# Designing a minibinder for a phage gp6-like head-tail connector protein

The binder covers a patch of exposed strands, bordered by loops and a short stretch of helix, on the phage gp6-like head-tail connector protein from an Alphaproteobacteria bacterium.

Target sequence: MQLNRITAPAAEPVTLAEAKAHARIDIADDDALITRCIAAAREWVEAETGRALMTQTWRLTLDAWPDGGAVILRRPPVQSVAEIRTFTAGGVAAIWVASNYGLALGREPQALMRVSAAWPVPGRTRAGIEIDITCGYGALPTDVPAVLRQAVLVQTARLYARRGEDEAAAPLDVLAMIAPYRVITL

Starting binder, 65 residues: SEKLKKLIKKLEKEGYYFILVYNQANHTLHLFVYENPEAKEPIGSVSGSVKEGATPKELAEEYLN

A model of the two together, with the target as the first chain:
């Protein structure tokens, strides 16, 4: 399984003003640096939790369908499965009819489920299946759980204060904040 | 969503293993019933239109009755 981001989030889960207020920065000289620190902090929180914070789209690429009717999805919360494609041996895409599948509800991990038809068989044995998902808590910063927004603020301030020089020691306080949101891997 | 999680847990205590699926294209709910959590294929299913008022509870009751 290969996973690639297709559409980045339109906004960060925290604003430059919020990050500056949190770190007590009242000058504009480092605005570009702080903006980069916000993006790095958000990526770090997303990597550590395995979650998408703001609405974004990802592509899952498979060589083969798993046994049974379910494909486990990554980057929760998954909002929808936008499209499923299979490819012929010659690389021609065929869109699988959307009425053939749905999203499993009320369980974690979230899964793509076939409903009434068998999985479509790709003609291409490598990367013959593409699944586009929309994921994240929502399009607004306030859709993101407050603890995760706070973790981004704390990590932004940490990165700004260290200017990227620090040894990769784990930030234990932030790790404790996000622990309840970590995707459980069995 | 929290109410759904509670319903699922209650029914699993009674020996039912369910997966509820939402089809966005036609706005249907599908309740798939499995013999056990490890089963690859369902032993039964029921479905209904969300726009016509189908709910997870109604589908579970339909299957059980």
């Amino acid at each position: 399984m290969q996973l690639n981001r297709i559409t980045a989030p339109a906004a960060e889960p925290v604003t430059l003003a919020e990050a500056k207020a949190h770190a007590r920065i009242d000058i504009a000289d480092d605005d570009a640096l702080i903006t980069r620190c916000i993006a790095a902090a958000r990526e770090w929180v997303e990597a550590e939790t395995g979650r998408a914070l703001m609405t974004q789209t990802w592509r899952l690429t498979l060589d083969a369908w798993p046994d049974g009717g379910a494909v486990i999805l990554r980057r929760p919360p998954v909002q929808s499965v936008a499209e499923i494609r299979t490819f012929t041996a010659g690389g021609v895409a065929a869109i699988w009819v959307a009425s053939n599948y749905g999203l499993a509800l009320g369980r974690e991990p979230q899964a793509l489920m076939r409903v009434s038809a068998a999985w479509p068989v790709p003609g291409r044995t490598r990367a013959g299946i593409e699944i586009d998902i929309t994921c994240g808590y929502g399009a607004l910063p306030t859709d993101v759980p407050a603890v995760l927004r706070q973790a981004v603020l704390v990590q932004t301030a940490r990165l700004y204060a260290r200017r990227g020089e620090d040894e990769a020691a784990a930030p234990l306080d932030v790790l404790a904040m996000i622990a309840p949101y970590r995707v459980i891997t069995l | 969503s929290e109410k759904l999680k509670k319903l699922i847990k209650k029914l699993e205590k009674e020996g039912y293993y369910f997966i509820l699926v939402y089809n966005q294209a036609n706005h249907t709910l599908h309740l798939f019933v499995y013999e056990n959590p490890e089963a690859k294929e369902p032993i039964g299913s029921v479905s209904g239109s969300v726009k016509e008022g189908a709910t997870p509870k109604e589908l579970a009751e339909e299957y059980l009755n």

The binder's first strand pairs with the target's backbone at Leu103 and Leu105. Its first helix lies against the target loop from Leu105 to Arg107, while its second strand covers target Val115. All structures and binding effects here come from computation rather than experiment.

1. Q: Is predicted binding impaired by L4M? A: No, it's preserved. Leu4, in the binder's first helix, rests against target Leu105 and Gly106, whereas methionine makes no steady contact. That touch therefore seems dispensable, though binder Asn23 also gains a hydrogen bond to the backbone of target Ala98. The starting design stays.

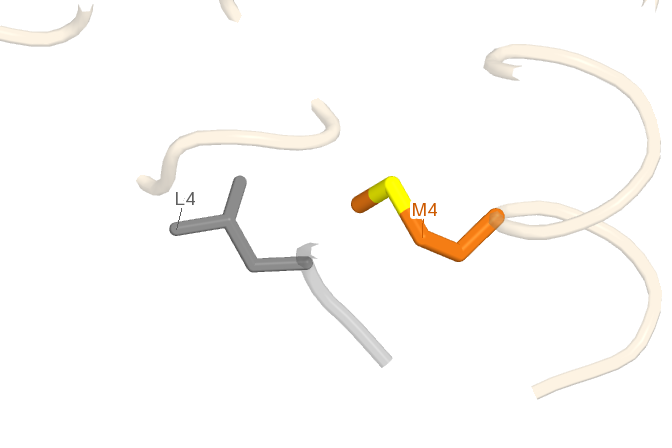
L4M, with the old binder laid onto the new pose, shows the old side chain in gray and the new in orange, while target residues, blue in close-ups, are too distant to draw. Throughout, dashed lines are the polar contacts of just the one model drawn; the text goes by what most predictions agree on, which may be fewer bonds.

2. Q: Would the V21I design be expected to bind less well than the best design so far? A: Yes, weaker binding is predicted. On the binder's first strand, both valine and isoleucine touch target Gly102 and Met113. A new salt bridge appears elsewhere, from binder Lys5 to target Glu108, so the contacts don't explain the decline. Perhaps the extra carbon crowds a snug site. Val21 stays.

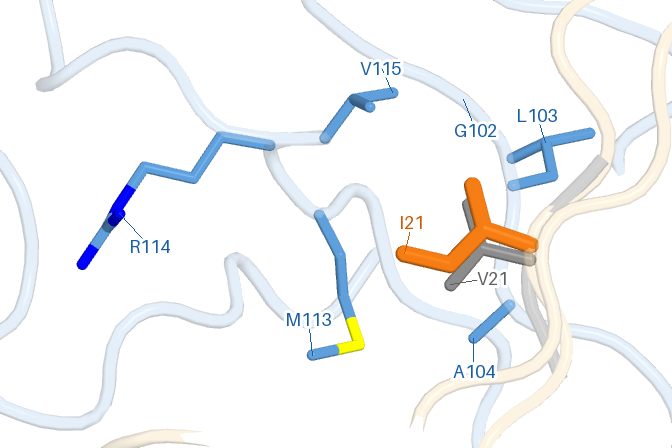
V21I among target residues including Gly102 and Met113.

3. Q: Where does the design with N23V and K40L land relative to the best design so far? A: Above it in predicted binding. On the binder's first strand, Asn23 hydrogen-bonds to the backbone of target Ser99 and Tyr101; valine gives up those bonds and nestles against Ser99, Tyr101 and Val115. In a binder loop, Lys40 only grazes target Asp67 to Gly69, while leucine settles against Asp67 and Gly68. Closer packing plausibly helps, but this design cannot divide the credit. Both edits are carried forward.

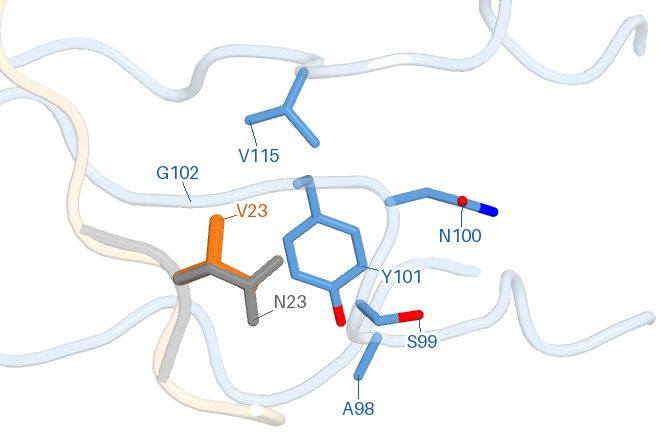
N23V beside target Ser99, Tyr101 and Val115.

4. Q: Would the design with Y22Q and E41R be preferred over the best design so far? A: No, it is predicted to bind less well. Gln22, on the binder's first strand, keeps tyrosine's backbone bond to target Leu103 and its contact with Leu105. Binder loop residue Glu41 forms a salt bridge with target Arg114, but arginine in its place finds no steady partner. Binder Val23 also loses target Val115. Replacing attraction with like charges is a likely cause, though neither edit is isolated. Both are dropped.

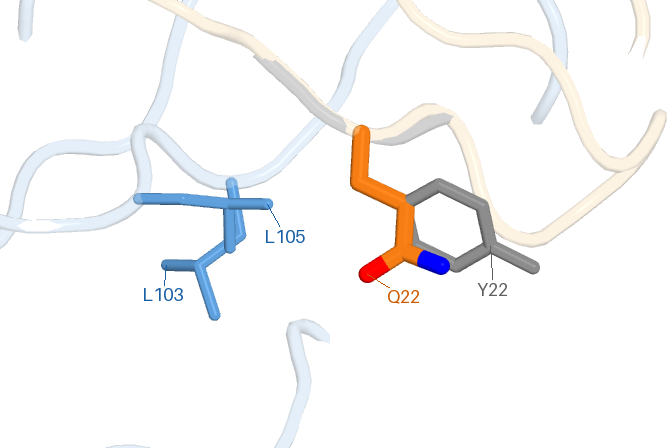
Y22Q beside target Leu103 and Leu105.

5. Q: Is predicted binding impaired by I8L with L40F? A: Yes, impaired. Ile8, in the binder's first helix, leans on target Gly106 and Arg107, and leucine holds neither. In the binder's loop, Phe40 keeps target Asp67 but loses Gly68. Either change could matter, and a bulky ring may fit this small, polar loop poorly. Neither edit is kept.

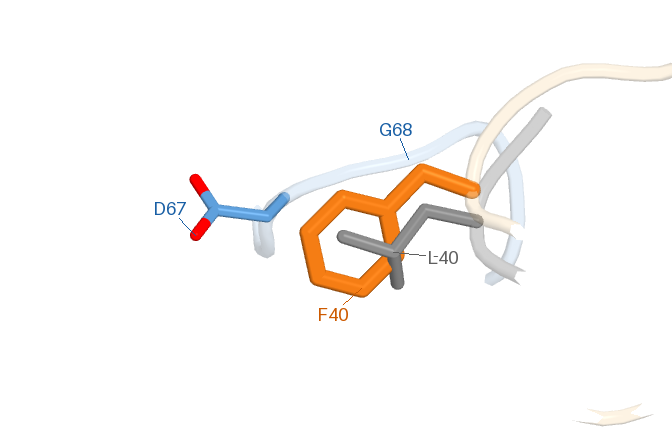
L40F beside target Asp67 and Gly68.

6. Q: Would weaker binding be expected with V23N and E35D than with the best design so far? A: Yes, weaker binding is predicted. Binder Asn23 regains its hydrogen bonds to the backbone of target Ser99 and Tyr101, but lacks valine's packing against Tyr101 and Val115. Binder Tyr17 also leaves target Arg107. Since binder loop position 35 has no steady target contact in either form, losing Val23 is the likelier cause. Hydrogen bonds need not beat nonpolar packing, because polar groups must first shed water. Both edits are discarded.

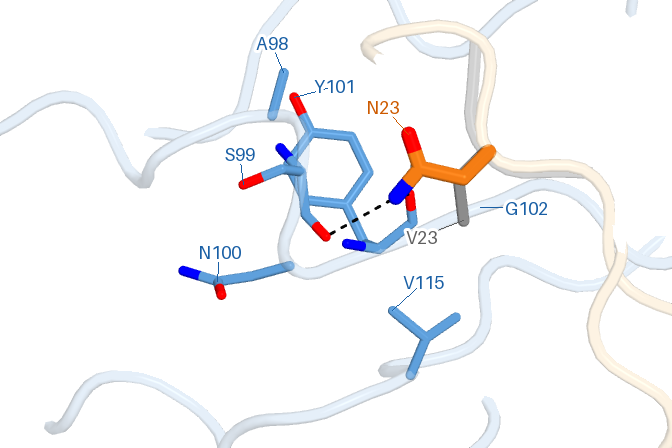
V23N beside target Ser99, Tyr101 and Val115.

7. Q: Where does the L4V design land relative to the best design so far? A: On par, by prediction. The smaller valine still reaches target Leu105 and Gly106 from the binder's first helix, so it appears to do leucine's job. With nothing gained, Leu4 remains.

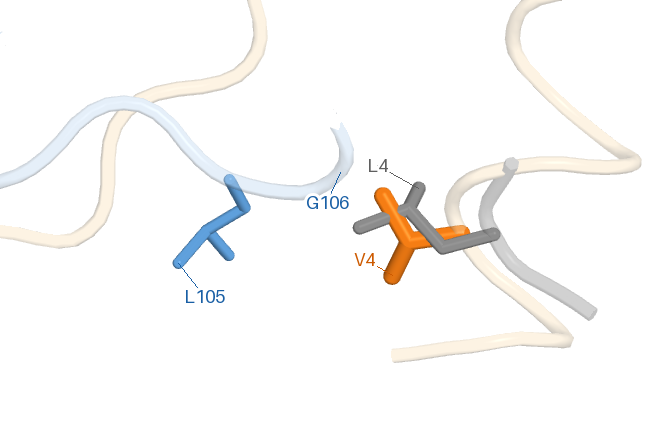
L4V beside target Leu105 and Gly106.

8. Q: Would the design with I8E and L20R be preferred for engaging the target? A: No, the best design so far binds better as modelled. Glutamate at binder helix position 8 loses isoleucine's contacts with target Gly106 and Arg107. On the binder's first strand, Arg20 keeps the backbone bond to target Leu105 and lies against that residue, while Phe18 loses its backbone hydrogen bond to target Arg107. Charged side chains probably suit these formerly nonpolar spots badly, though their separate effects are unknown. Neither is kept.

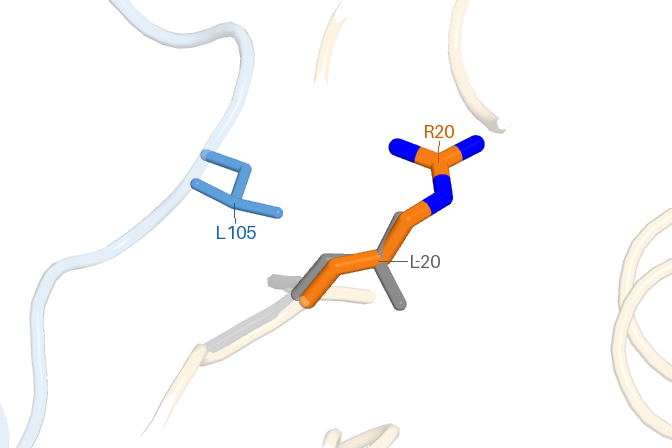
L20R beside target Leu105.

9. Q: Is computed binding impaired by I8W? A: No, it's preserved. Tryptophan in the binder's first helix loses target Gly106 but stays against Arg107, and aromatic rings are common partners for arginine. The unfavorable designs with leucine or glutamate here both lose that contact, hinting that reaching Arg107 matters more than size, although each carries another edit. Ile8 stays.

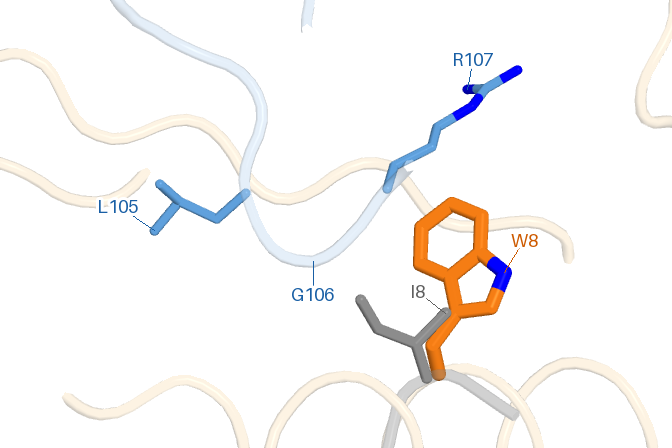
I8W beside target Leu105, Gly106 and Arg107.

10. Q: Would the L40N design be expected to bind less well than the best design so far? A: No, comparable binding is predicted. Asparagine, close to leucine in size, meets the same target residues, Asp67 and Gly68. This binder loop position apparently need not be hydrophobic, which fits its polar surroundings. Leu40 is retained.

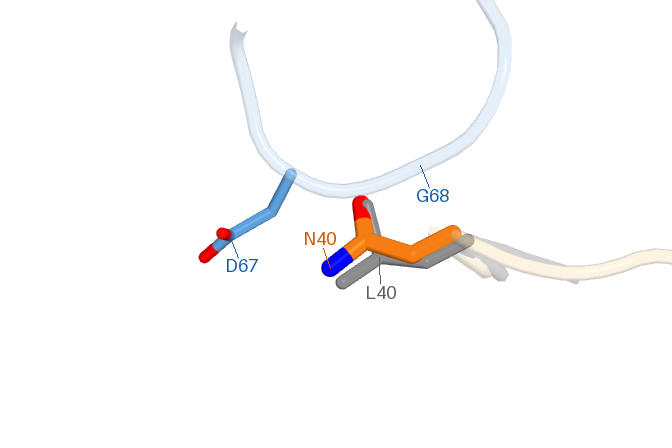
L40N beside target Asp67 and Gly68.

11. Q: Where does the design with E12K and Y34P land against the best design so far? A: Level with it in predicted binding. Lys12, in the binder's first helix, gives up glutamate's salt bridge to target Arg107, and loop residue Pro34 loses tyrosine's faint touch on target Met113. Binder Tyr17 and Phe18 also release Arg107, and Val23 leaves target Val115. Meanwhile, binder Leu40 gains a backbone bond to target Gly69 and contact with Ala70, and binder Glu41 reaches target Gly68. These gains may offset the losses. Neither edit is adopted.

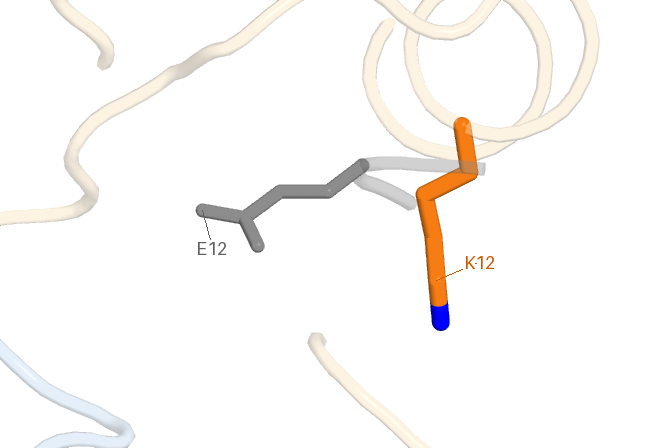
E12K, with the old binder laid onto the new pose and no target residue near enough to draw.

12. Q: Would the design with Y34V and E41L be preferred over the best design so far? A: No, its predicted binding is far weaker. Both edits lie in binder loop positions: Val34 loses the light contact with target Met113, and Leu41 trades the salt bridge with target Arg114 for a touch on Gly68. Other contacts shift, with binder Tyr17 and Phe18 leaving target Arg107, and binder Phe32 replacing Ile19 against target Met113. The previous design tolerates similar losses at binder positions 17, 18 and 34, so the missing salt bridge is the leading suspect, though unproven. Both edits are dropped.

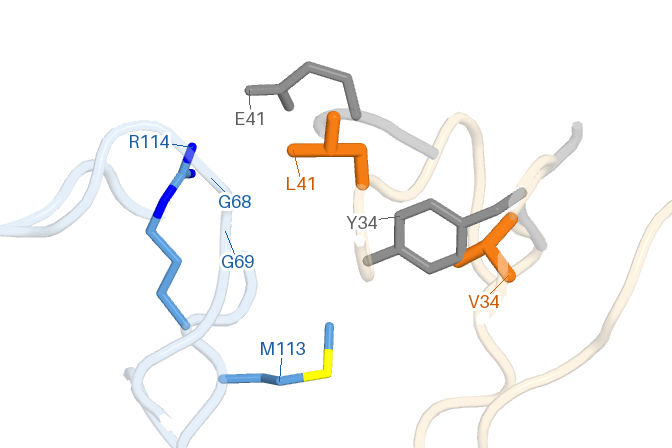
E41L and Y34V with target Gly68, Gly69, Met113 and Arg114.

13. Q: Is predicted binding impaired by Y22M? A: No, it's preserved. Methionine keeps the binder strand's backbone bond to target Leu103 and still lies against Leu105, suggesting that the aromatic ring is optional. Nearby, binder Gln24 gains contacts with target Gln79 and Ser80, while binder Ala25 leaves target Ser99. Tyr22 stays.

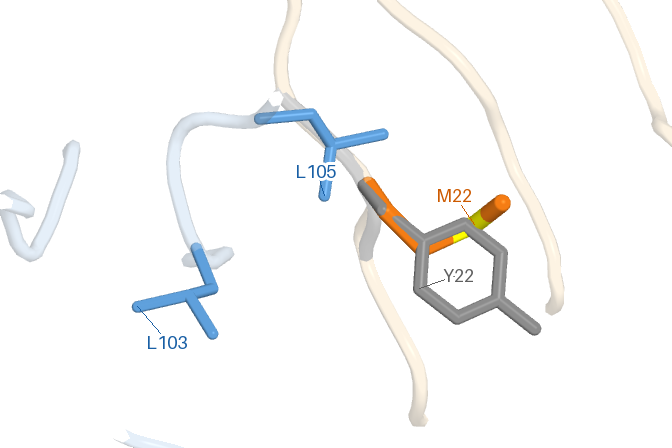
Y22M beside target Leu103 and Leu105.

14. Q: Would the K51P design be expected to bind less well than the best design so far? A: No; better binding is predicted. Neither lysine nor proline at this binder loop position steadily touches the target. Elsewhere, binder Leu64 comes to rest on target Leu105, and binder Ala25 loses target Ser99. The benefit is presumably indirect: proline restricts the backbone and may help position the binder's final stretch. K51P is carried forward.

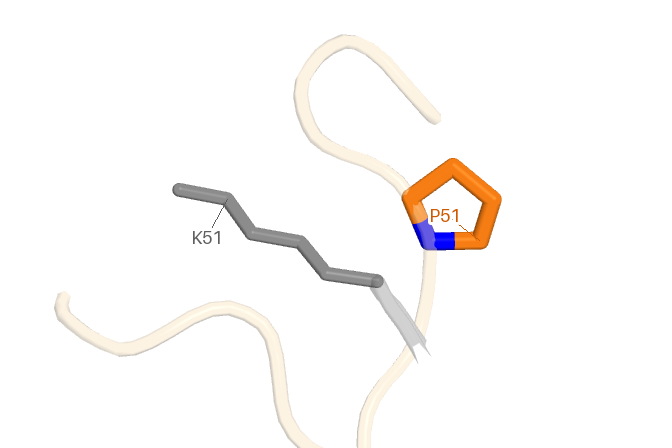
K51P, with no target residue near enough to draw.

15. Q: Where does the L20M design land relative to the best design so far? A: Below it, by prediction. Like leucine, methionine on the binder's first strand bonds to the backbone of target Leu105 and sits against that residue. The contacts offer no explanation, though a more flexible side chain may cost more to hold in place. Leu20 stays.

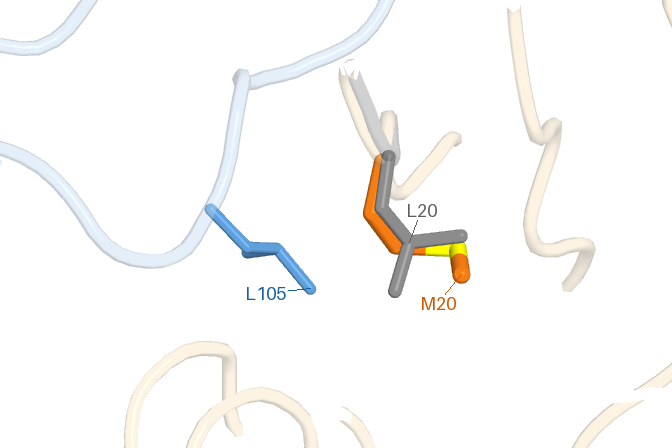
L20M beside target Leu105.

16. Q: Would the design with L20F and L40F be preferred for engaging the target? A: No, the best design so far is expected to bind better. Binder Phe20 keeps the backbone bond to target Leu105 but loses leucine's packing there, and binder Ala60 takes over from Leu64 against that residue. Binder Phe40 retains target Asp67 and Gly68. Disturbed packing around Leu105 is a plausible cause, but Phe40 also appears in an earlier unfavorable design and may contribute. Neither edit is kept.

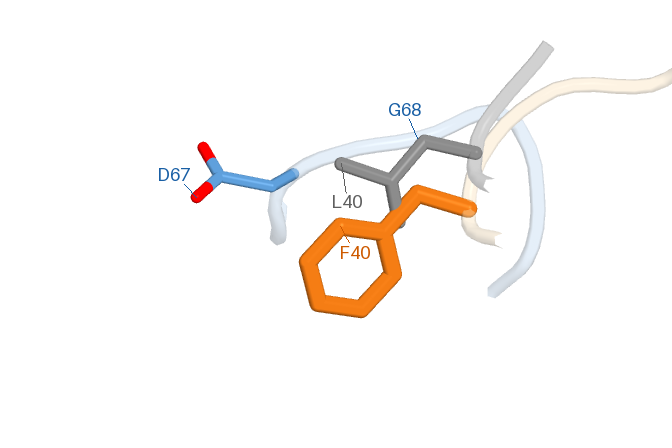
L40F beside target Asp67 and Gly68.

The best design overall carries N23V, K40L and K51P. It is predicted to bind far better than the start, with a confidently modelled interface.

Final sequence: SEKLKKLIKKLEKEGYYFILVYVQANHTLHLFVYENPEALEPIGSVSGSVPEGATPKELAEEYLN

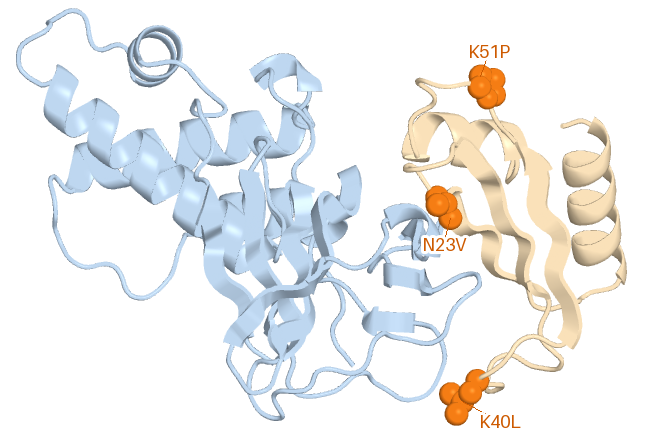
The final complex, with the target pale blue, the binder pale orange and side chains that differ from the start as orange spheres.

What does this target want from a binder? The predictions favor a strand whose positions 20 and 22 pair with the backbone of target Leu105 and Leu103, lined with closely fitting nonpolar side chains. On the binder, that means leucine at 20, valine at 21, tyrosine or methionine at 22, and probably valine at 23, which joins His30 and Phe32 around target Val115.

Around that strand, they favor binder Glu41 opposite target Arg114, a medium-sized leucine or asparagine at binder position 40, and proline at 51, away from the interface. The binder's first helix is more forgiving, accepting methionine or valine at 4 and tryptophan at 8. The clearest things to avoid are isoleucine at 21 and methionine at 20. On the less certain evidence of paired edits, the predictions also discourage removing the negative charge at 41, placing charges at 8 and 20, and using phenylalanine at 20 or 40.